A phenylalanine on a helix of the target offers its ring to the binder, within a site where hydrophobic patches lie among charged side chains. The target is a DNA-directed RNA polymerase subunit alpha C-terminal domain-containing protein from an unclassified Prevotella, and the design is a 93-residue minibinder. All structures and binding outcomes here are computer predictions, not measurements.

Target sequence: MYKDNKEIVEEAKGIFITPRRARKAFIENQLTLIRMCKPYLEERPAFILTELISGENLSYVAETVGLPRERVMTIAATTALKLSKIDEIDKIHTKNELLREENKRLLDKIAELEDRLAVYEKNPEKPIDPLVLSKPLTDCGLTVRTVNALKSYGCNTVRDLINQDKDTLMLIPRFGRKCMDDLESLFKRLDIE

Starting binder: SEKEIIEAKLERGRQLIAELEAFVDIEDVDDDDDDDDLEDFLLEALYSLQDVQRAYYRTKNKKLKKRLKKVIDKFLDVILDYADKLFAFKAKK

Predicted starting complex, target first:
Amino acid sequence: MYKDNKEIVEEAKGIFITPRRARKAFIENQLTLIRMCKPYLEERPAFILTELISGENLSYVAETVGLPRERVMTIAATTALKLSKIDEIDKIHTKNELLREENKRLLDKIAELEDRLAVYEKNPEKPIDPLVLSKPLTDCGLTVRTVNALKSYGCNTVRDLINQDKDTLMLIPRFGRKCMDDLESLFKRLDIE
Amino acid sequence: SEKEIIEAKLERGRQLIAELEAFVDIEDVDDDDDDDDLEDFLLEALYSLQDVQRAYYRTKNKKLKKRLKKVIDKFLDVILDYADKLFAFKAKK
């Protein structure tokens, strides 16, 4: 069952802001028609639709363009259908852009959470008290030799220490097995193994 | 006469087009410009475009019709540039 041309044109008026005396509504409708018509529509069909949407009399429009009333209404309905499809495409593009922005935000959040999970993978079952993590190594009962070796490598707090790999620590000059034993004793005292 | 009426529409259209082009060419819009005044000018240009289009379809004088078409084409080229600049200006406020 086809919609008749009159129904098609009336539905098109619902797409455009109907002027309630608002000059702004007229401006926006005219700019929309100009912006869409040049790449997609011929000038006469756009003019006809514009006049009818603005409320101009069908007989006047028909007389102006030199066509029968029925031909003018057919042109207007065809043009309204083309504009309705263009408007749907614009709405889809806007929605897709919003979805792309949200996907980017979610991917950034996932990356942030994966970085935080990597920290927990070193201590998955025993989160360490932040006060303990902030503790300077000089206050931890380590030998002066152990503290100096770690300080020369840039480790000054418990946090710095637990972020290090054992194999990496053994590469530090003057950090040998006795220094590693000192650290293992510290880990037992702090209950962070 | 029809010719005199169409000549007046052509002159009004050409004047508005020149003013639209002048606004588009300005690098900095004064922060004190009233948005409503700028929109009123756009509205006048849109009404003039309608006027010229109606005259274009009604006249049987081929020479006047060509001149009207030229004004219509100029309006269609510049009105969107003006509107884009106006709305960018409003967004900065």

That phenylalanine is the target's F47, which meets Q53, R54 and Y57 on the binder's second helix. Leucines earlier in this helix cover the target's F26 and I27, while the binder's third helix runs along the target's L31, I34 and R35. Every change below is made in the binder.

## Variant 1: L20M and A83Q

Together, L20M and A83Q are expected to hurt. Position 20, in the first helix, makes no lasting target contact with either side chain. In the third helix, Q83 keeps the alanine's contact with the target's L31 and adds a hydrogen bond to its R35, but binder F87 loses L31. This variant cannot separate the changes, and the start remains the running best.

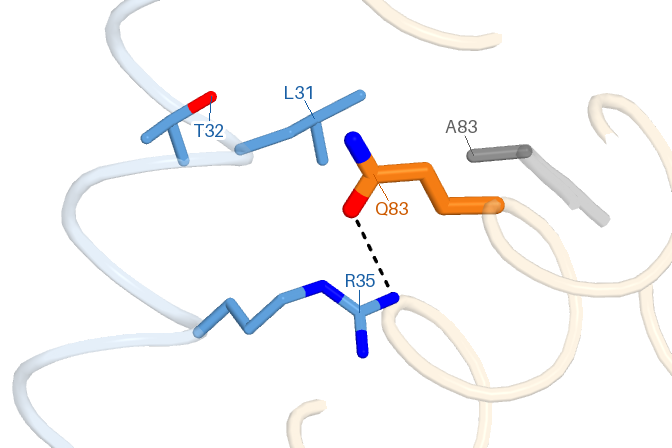
A83Q near the target's L31, T32 and R35, with the old side chain gray, the new one orange and target residues blue. Dashes in these pictures mark polar contacts in a single prediction; some don't hold up in repeat predictions, and the text doesn't count them.

## Variant 2: Q50R and L76K

The pairing of Q50R and L76K is expected to help. In the second helix, Q50 lay against the target's F26, whereas R50 forms a salt bridge with its E51 and a hydrogen bond with its S54. In the third helix, K76 touches the target's I34 as leucine did. Both add positive charge near acidic residues, though neither can be credited alone. Both enter the running best.

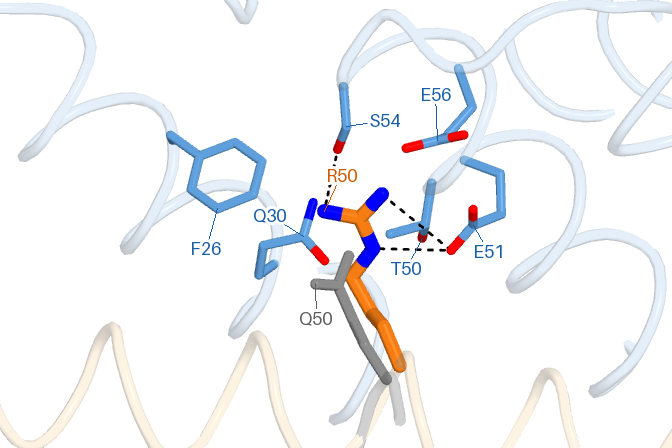
Q50R with the target's F26, Q30, E51, S54 and E56.

## Variant 3: L20M

On its own, L20M is expected to make little difference. Neither side chain engages the target, and leucine stays. This suggests that A83Q was the costly change in variant 1, although the background now differs.

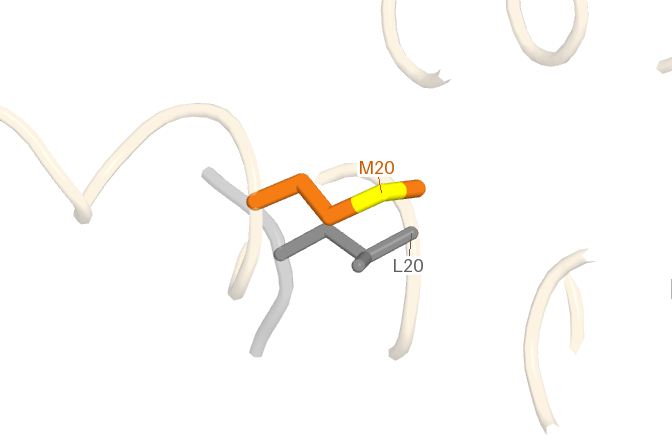
L20M, with no target residue close enough to draw.

## Variant 4: E39K and K76Y

Combining E39K with K76Y is expected to hurt badly. In the second helix, E39 had a salt bridge with the target's R23, while K39 only grazes its I27. Y76 keeps the target's I34 and adds C37, but gives up a positive charge. Charge reversal beside an arginine is a plausible cost, though either change could contribute. Both are dropped.

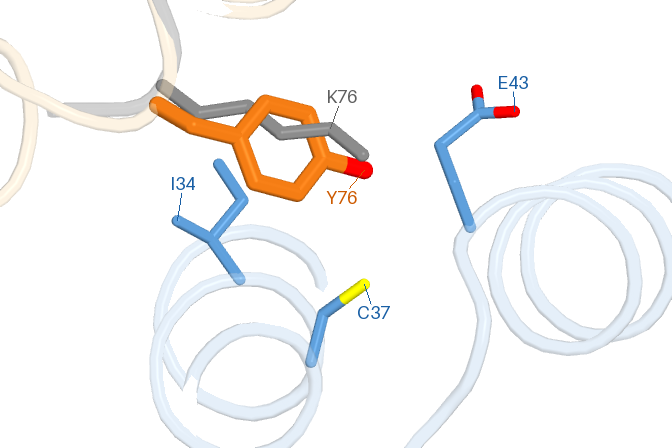
K76Y near the target's I34, C37 and E43, with the old binder laid onto the new pose.

## Variant 5: L43I and L80I

L43I with L80I is expected to leave binding about the same. I43, in the second helix, still covers the target's F26 and I27 but no longer reaches R23. I80, in the third, retains the target's I34 and R35. These patches seem to tolerate a different shape of hydrophobic side chain. The leucines stay.

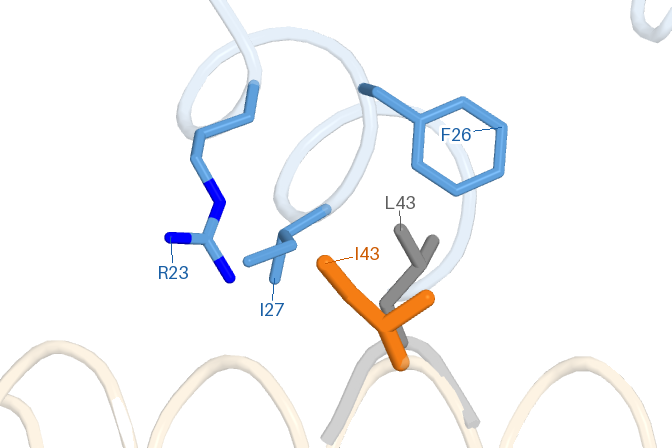
L43I beside the target's R23, F26 and I27.

## Variant 6: Q53T

Q53T is expected to hurt. Both side chains touch the target's F47 from the second helix, so the contacts do not explain the loss. Threonine is shorter and less suited to helices, which may matter. Q53 is kept.

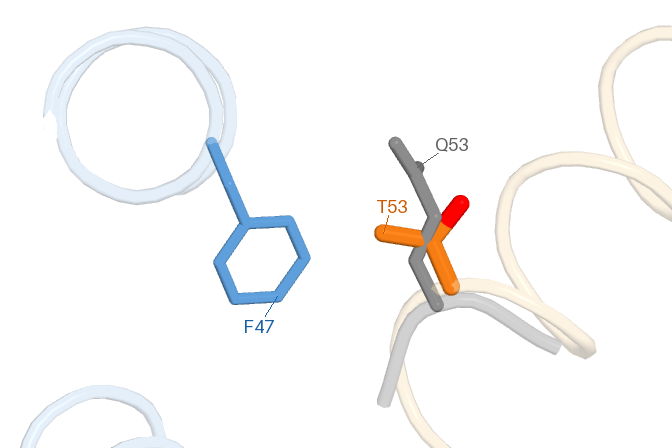
Q53T next to the target's F47.

## Variant 7: K76R

With K76R, no real change in binding is expected. Arginine preserves the contact with the target's I34 and adds a salt bridge to its E43, without a clear benefit. The two basic side chains appear interchangeable, and lysine stays.

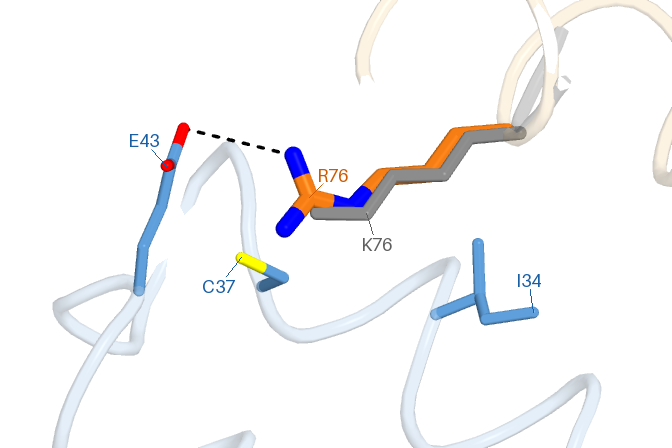
K76R with the target's I34, C37 and E43.

## Variant 8: K76M

The change K76M is expected to hurt. Methionine rests on the target's I34 just as lysine does, but carries no charge. Since arginine holds up and the tyrosine variant did not, the likely lesson is that position 76 benefits from positive charge near the target's E43. K76 remains.

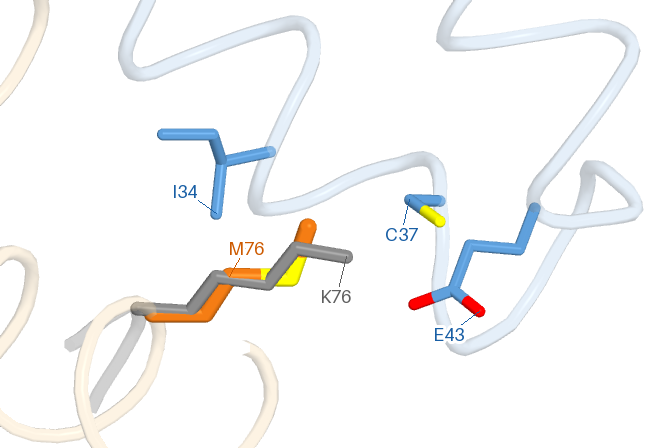
K76M near the target's I34, C37 and E43.

## Variant 9: R54I

R54I is expected to help. In the second helix, arginine touched the target's F47 and Y60 and formed salt bridges with its E51 and E56. Isoleucine trades these for contact with the target's T64. Elsewhere, binder R50 settles against E51, and binder Q53 gains a hydrogen bond to the target's E43. With R50 already serving the acidic patch, a compact hydrophobic residue may fit better than another arginine. I54 joins the running best.

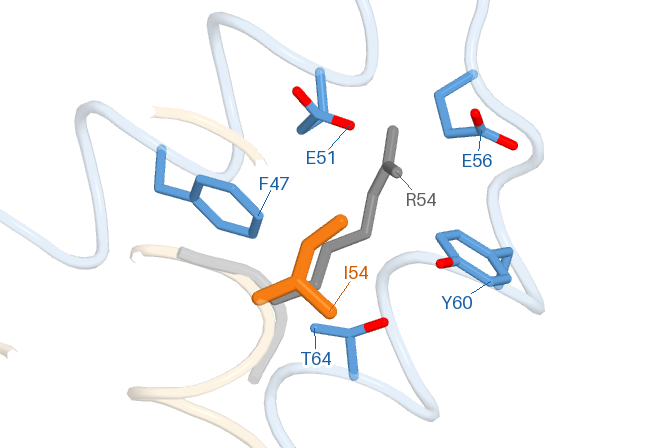
R54I among the target's F47, E51, E56, Y60 and T64.

## Variant 10: A83Q

Made alone, A83Q is expected to hurt severely. Glutamine again touches the target's L31 and hydrogen-bonds to its R35, while binder K69 and K76 lose contacts with the target's E43 and K38, respectively. A larger, polar side chain may displace the third helix at a point where it lies close to the target. Alanine is retained.

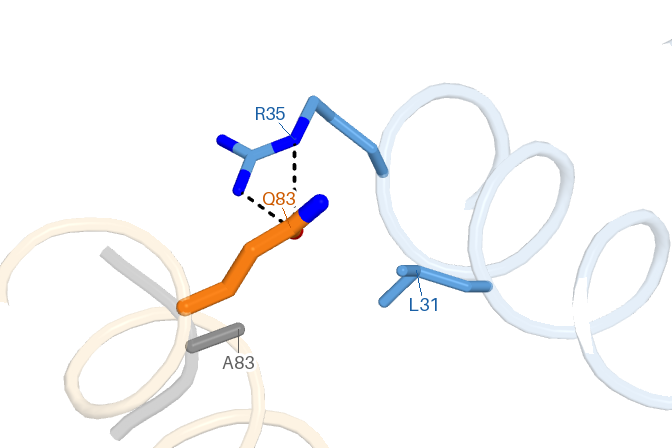
A83Q beside the target's L31 and R35.

## Variant 11: Y57F

Y57F is expected to help. Late in the second helix, tyrosine lay among the target's R44, F47, T64 and V65 and hydrogen-bonded to the backbone of E43 and R44. Phenylalanine loses that bonding but keeps the ring contacts and also rests against E43. Binder I54 now reaches F47, and binder K69 forms a salt bridge with E43. The ring may seat better without a hydroxyl to accommodate. F57 is carried forward.

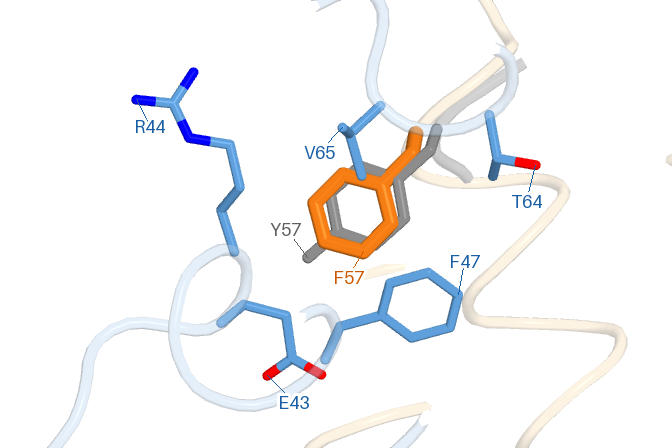
Y57F surrounded by the target's E43, R44, F47, T64 and V65.

## Variant 12: K90M

Little is expected to shift with K90M. At the end of the third helix, lysine sits near the target's like-charged K24, which methionine only brushes. Binder E39 gains a salt bridge with K24, yet no clear advantage follows, perhaps because this edge is exposed to water. K90 stays.

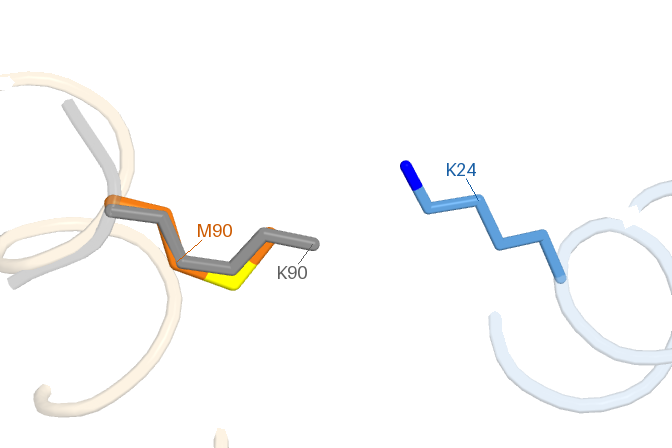
K90M near the target's K24.

## Variant 13: L46Q

Introducing L46Q is expected to hurt. This second-helix leucine lies against the target's I27 and Q30. Glutamine keeps those contacts and adds hydrogen bonds to Q30 and the backbone of I27. However, binder L42 loses I27, and binder D40 and L43 lose the target's R23. The new bonds apparently cannot repay the disturbance of a hydrophobic patch, and L46 is kept.

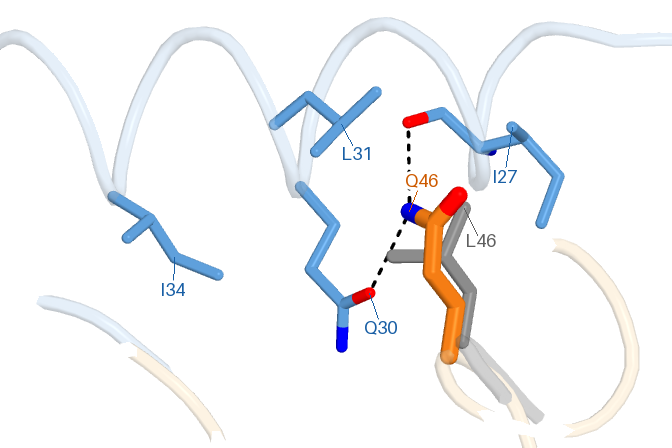
L46Q with the target's I27, Q30, L31 and I34.

## Variant 14: L16F

L16F is expected to be roughly neutral. This first-helix position has no persistent contact with the target before or after, so the ring adds nothing to the interface. Leucine remains.

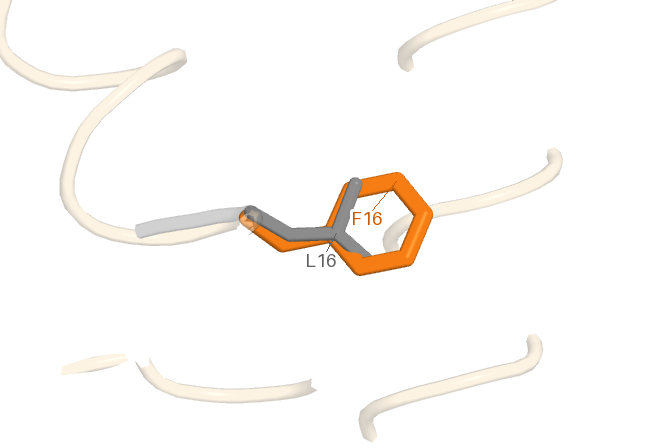
L16F, with no target residue near enough to show.

## Variant 15: K60P

Binding is expected to hold level with K60P. Neither side chain engages the target from this loop, which seems able to accept proline's rigid backbone. The change is not adopted.

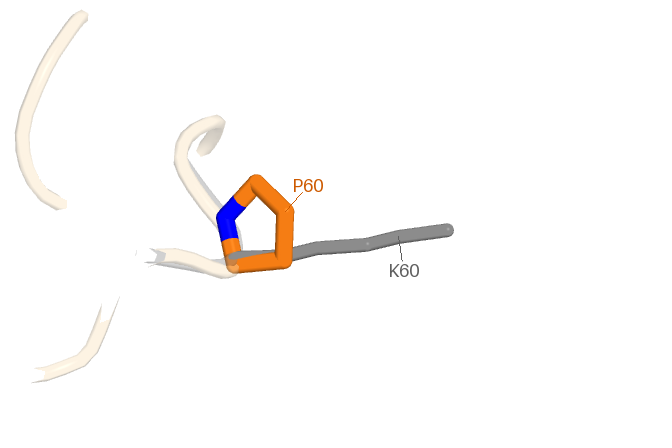
K60P, with no target residue in drawing range.

## Variant 16: D36Y

D36Y is expected neither to help nor to hurt appreciably. Early in the second helix, aspartate forms a salt bridge with the target's R20, whereas tyrosine merely skims its R23. This outlying charge pair appears dispensable, but D36 stays.

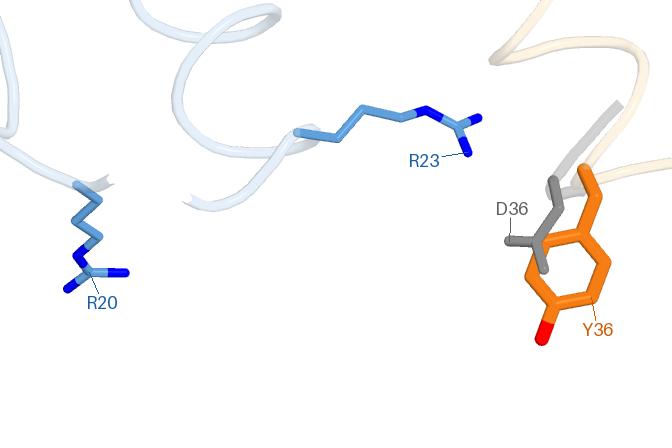
D36Y near the target's R20 and R23.

## The final design

The overall best is variant 11, carrying Q50R, L76K, R54I and Y57F. It is predicted to bind far better than the start, and its interface is modelled with confidence.

Final binder: SEKEIIEAKLERGRQLIAELEAFVDIEDVDDDDDDDDLEDFLLEALYSLRDVQIAYFRTKNKKLKKRLKKVIDKFKDVILDYADKLFAFKAKK

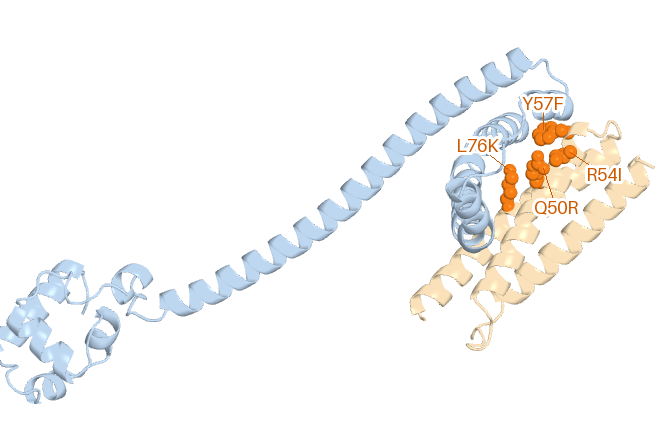
The final complex, with the target pale blue, the binder pale orange and side chains that differ from the start as orange spheres.

## What this target wants

Around the target's F47, T64 and V65, the predictions favor hydrophobic side chains: phenylalanine at binder position 57 and isoleucine at 54, with glutamine preferred to threonine at 53. The target's F26 and I27 are covered by binder L42, L43, L46 and Y47, and its I34 and L31 by binder L80, A83 and F87. Isoleucine is tolerated at 43 and 80.

Complementary charges border these patches. Lysine or arginine is favored at binder position 76, near the target's E43. Binder R50 pairs with the target's E51 and E56, although it was never tested alone. Binder E39 and D40 meet the target's R23, while D77 and D84 meet its K38 and R35.

The predictions argue against glutamine at binder positions 46 and 83, despite the added hydrogen bonds, and against removing the charge at 76. Reversing the charge at 39 is suspect, though not isolated. The changes tried away from the interface or at its rim, at 16, 20, 36, 60 and 90, bring little predicted gain or loss.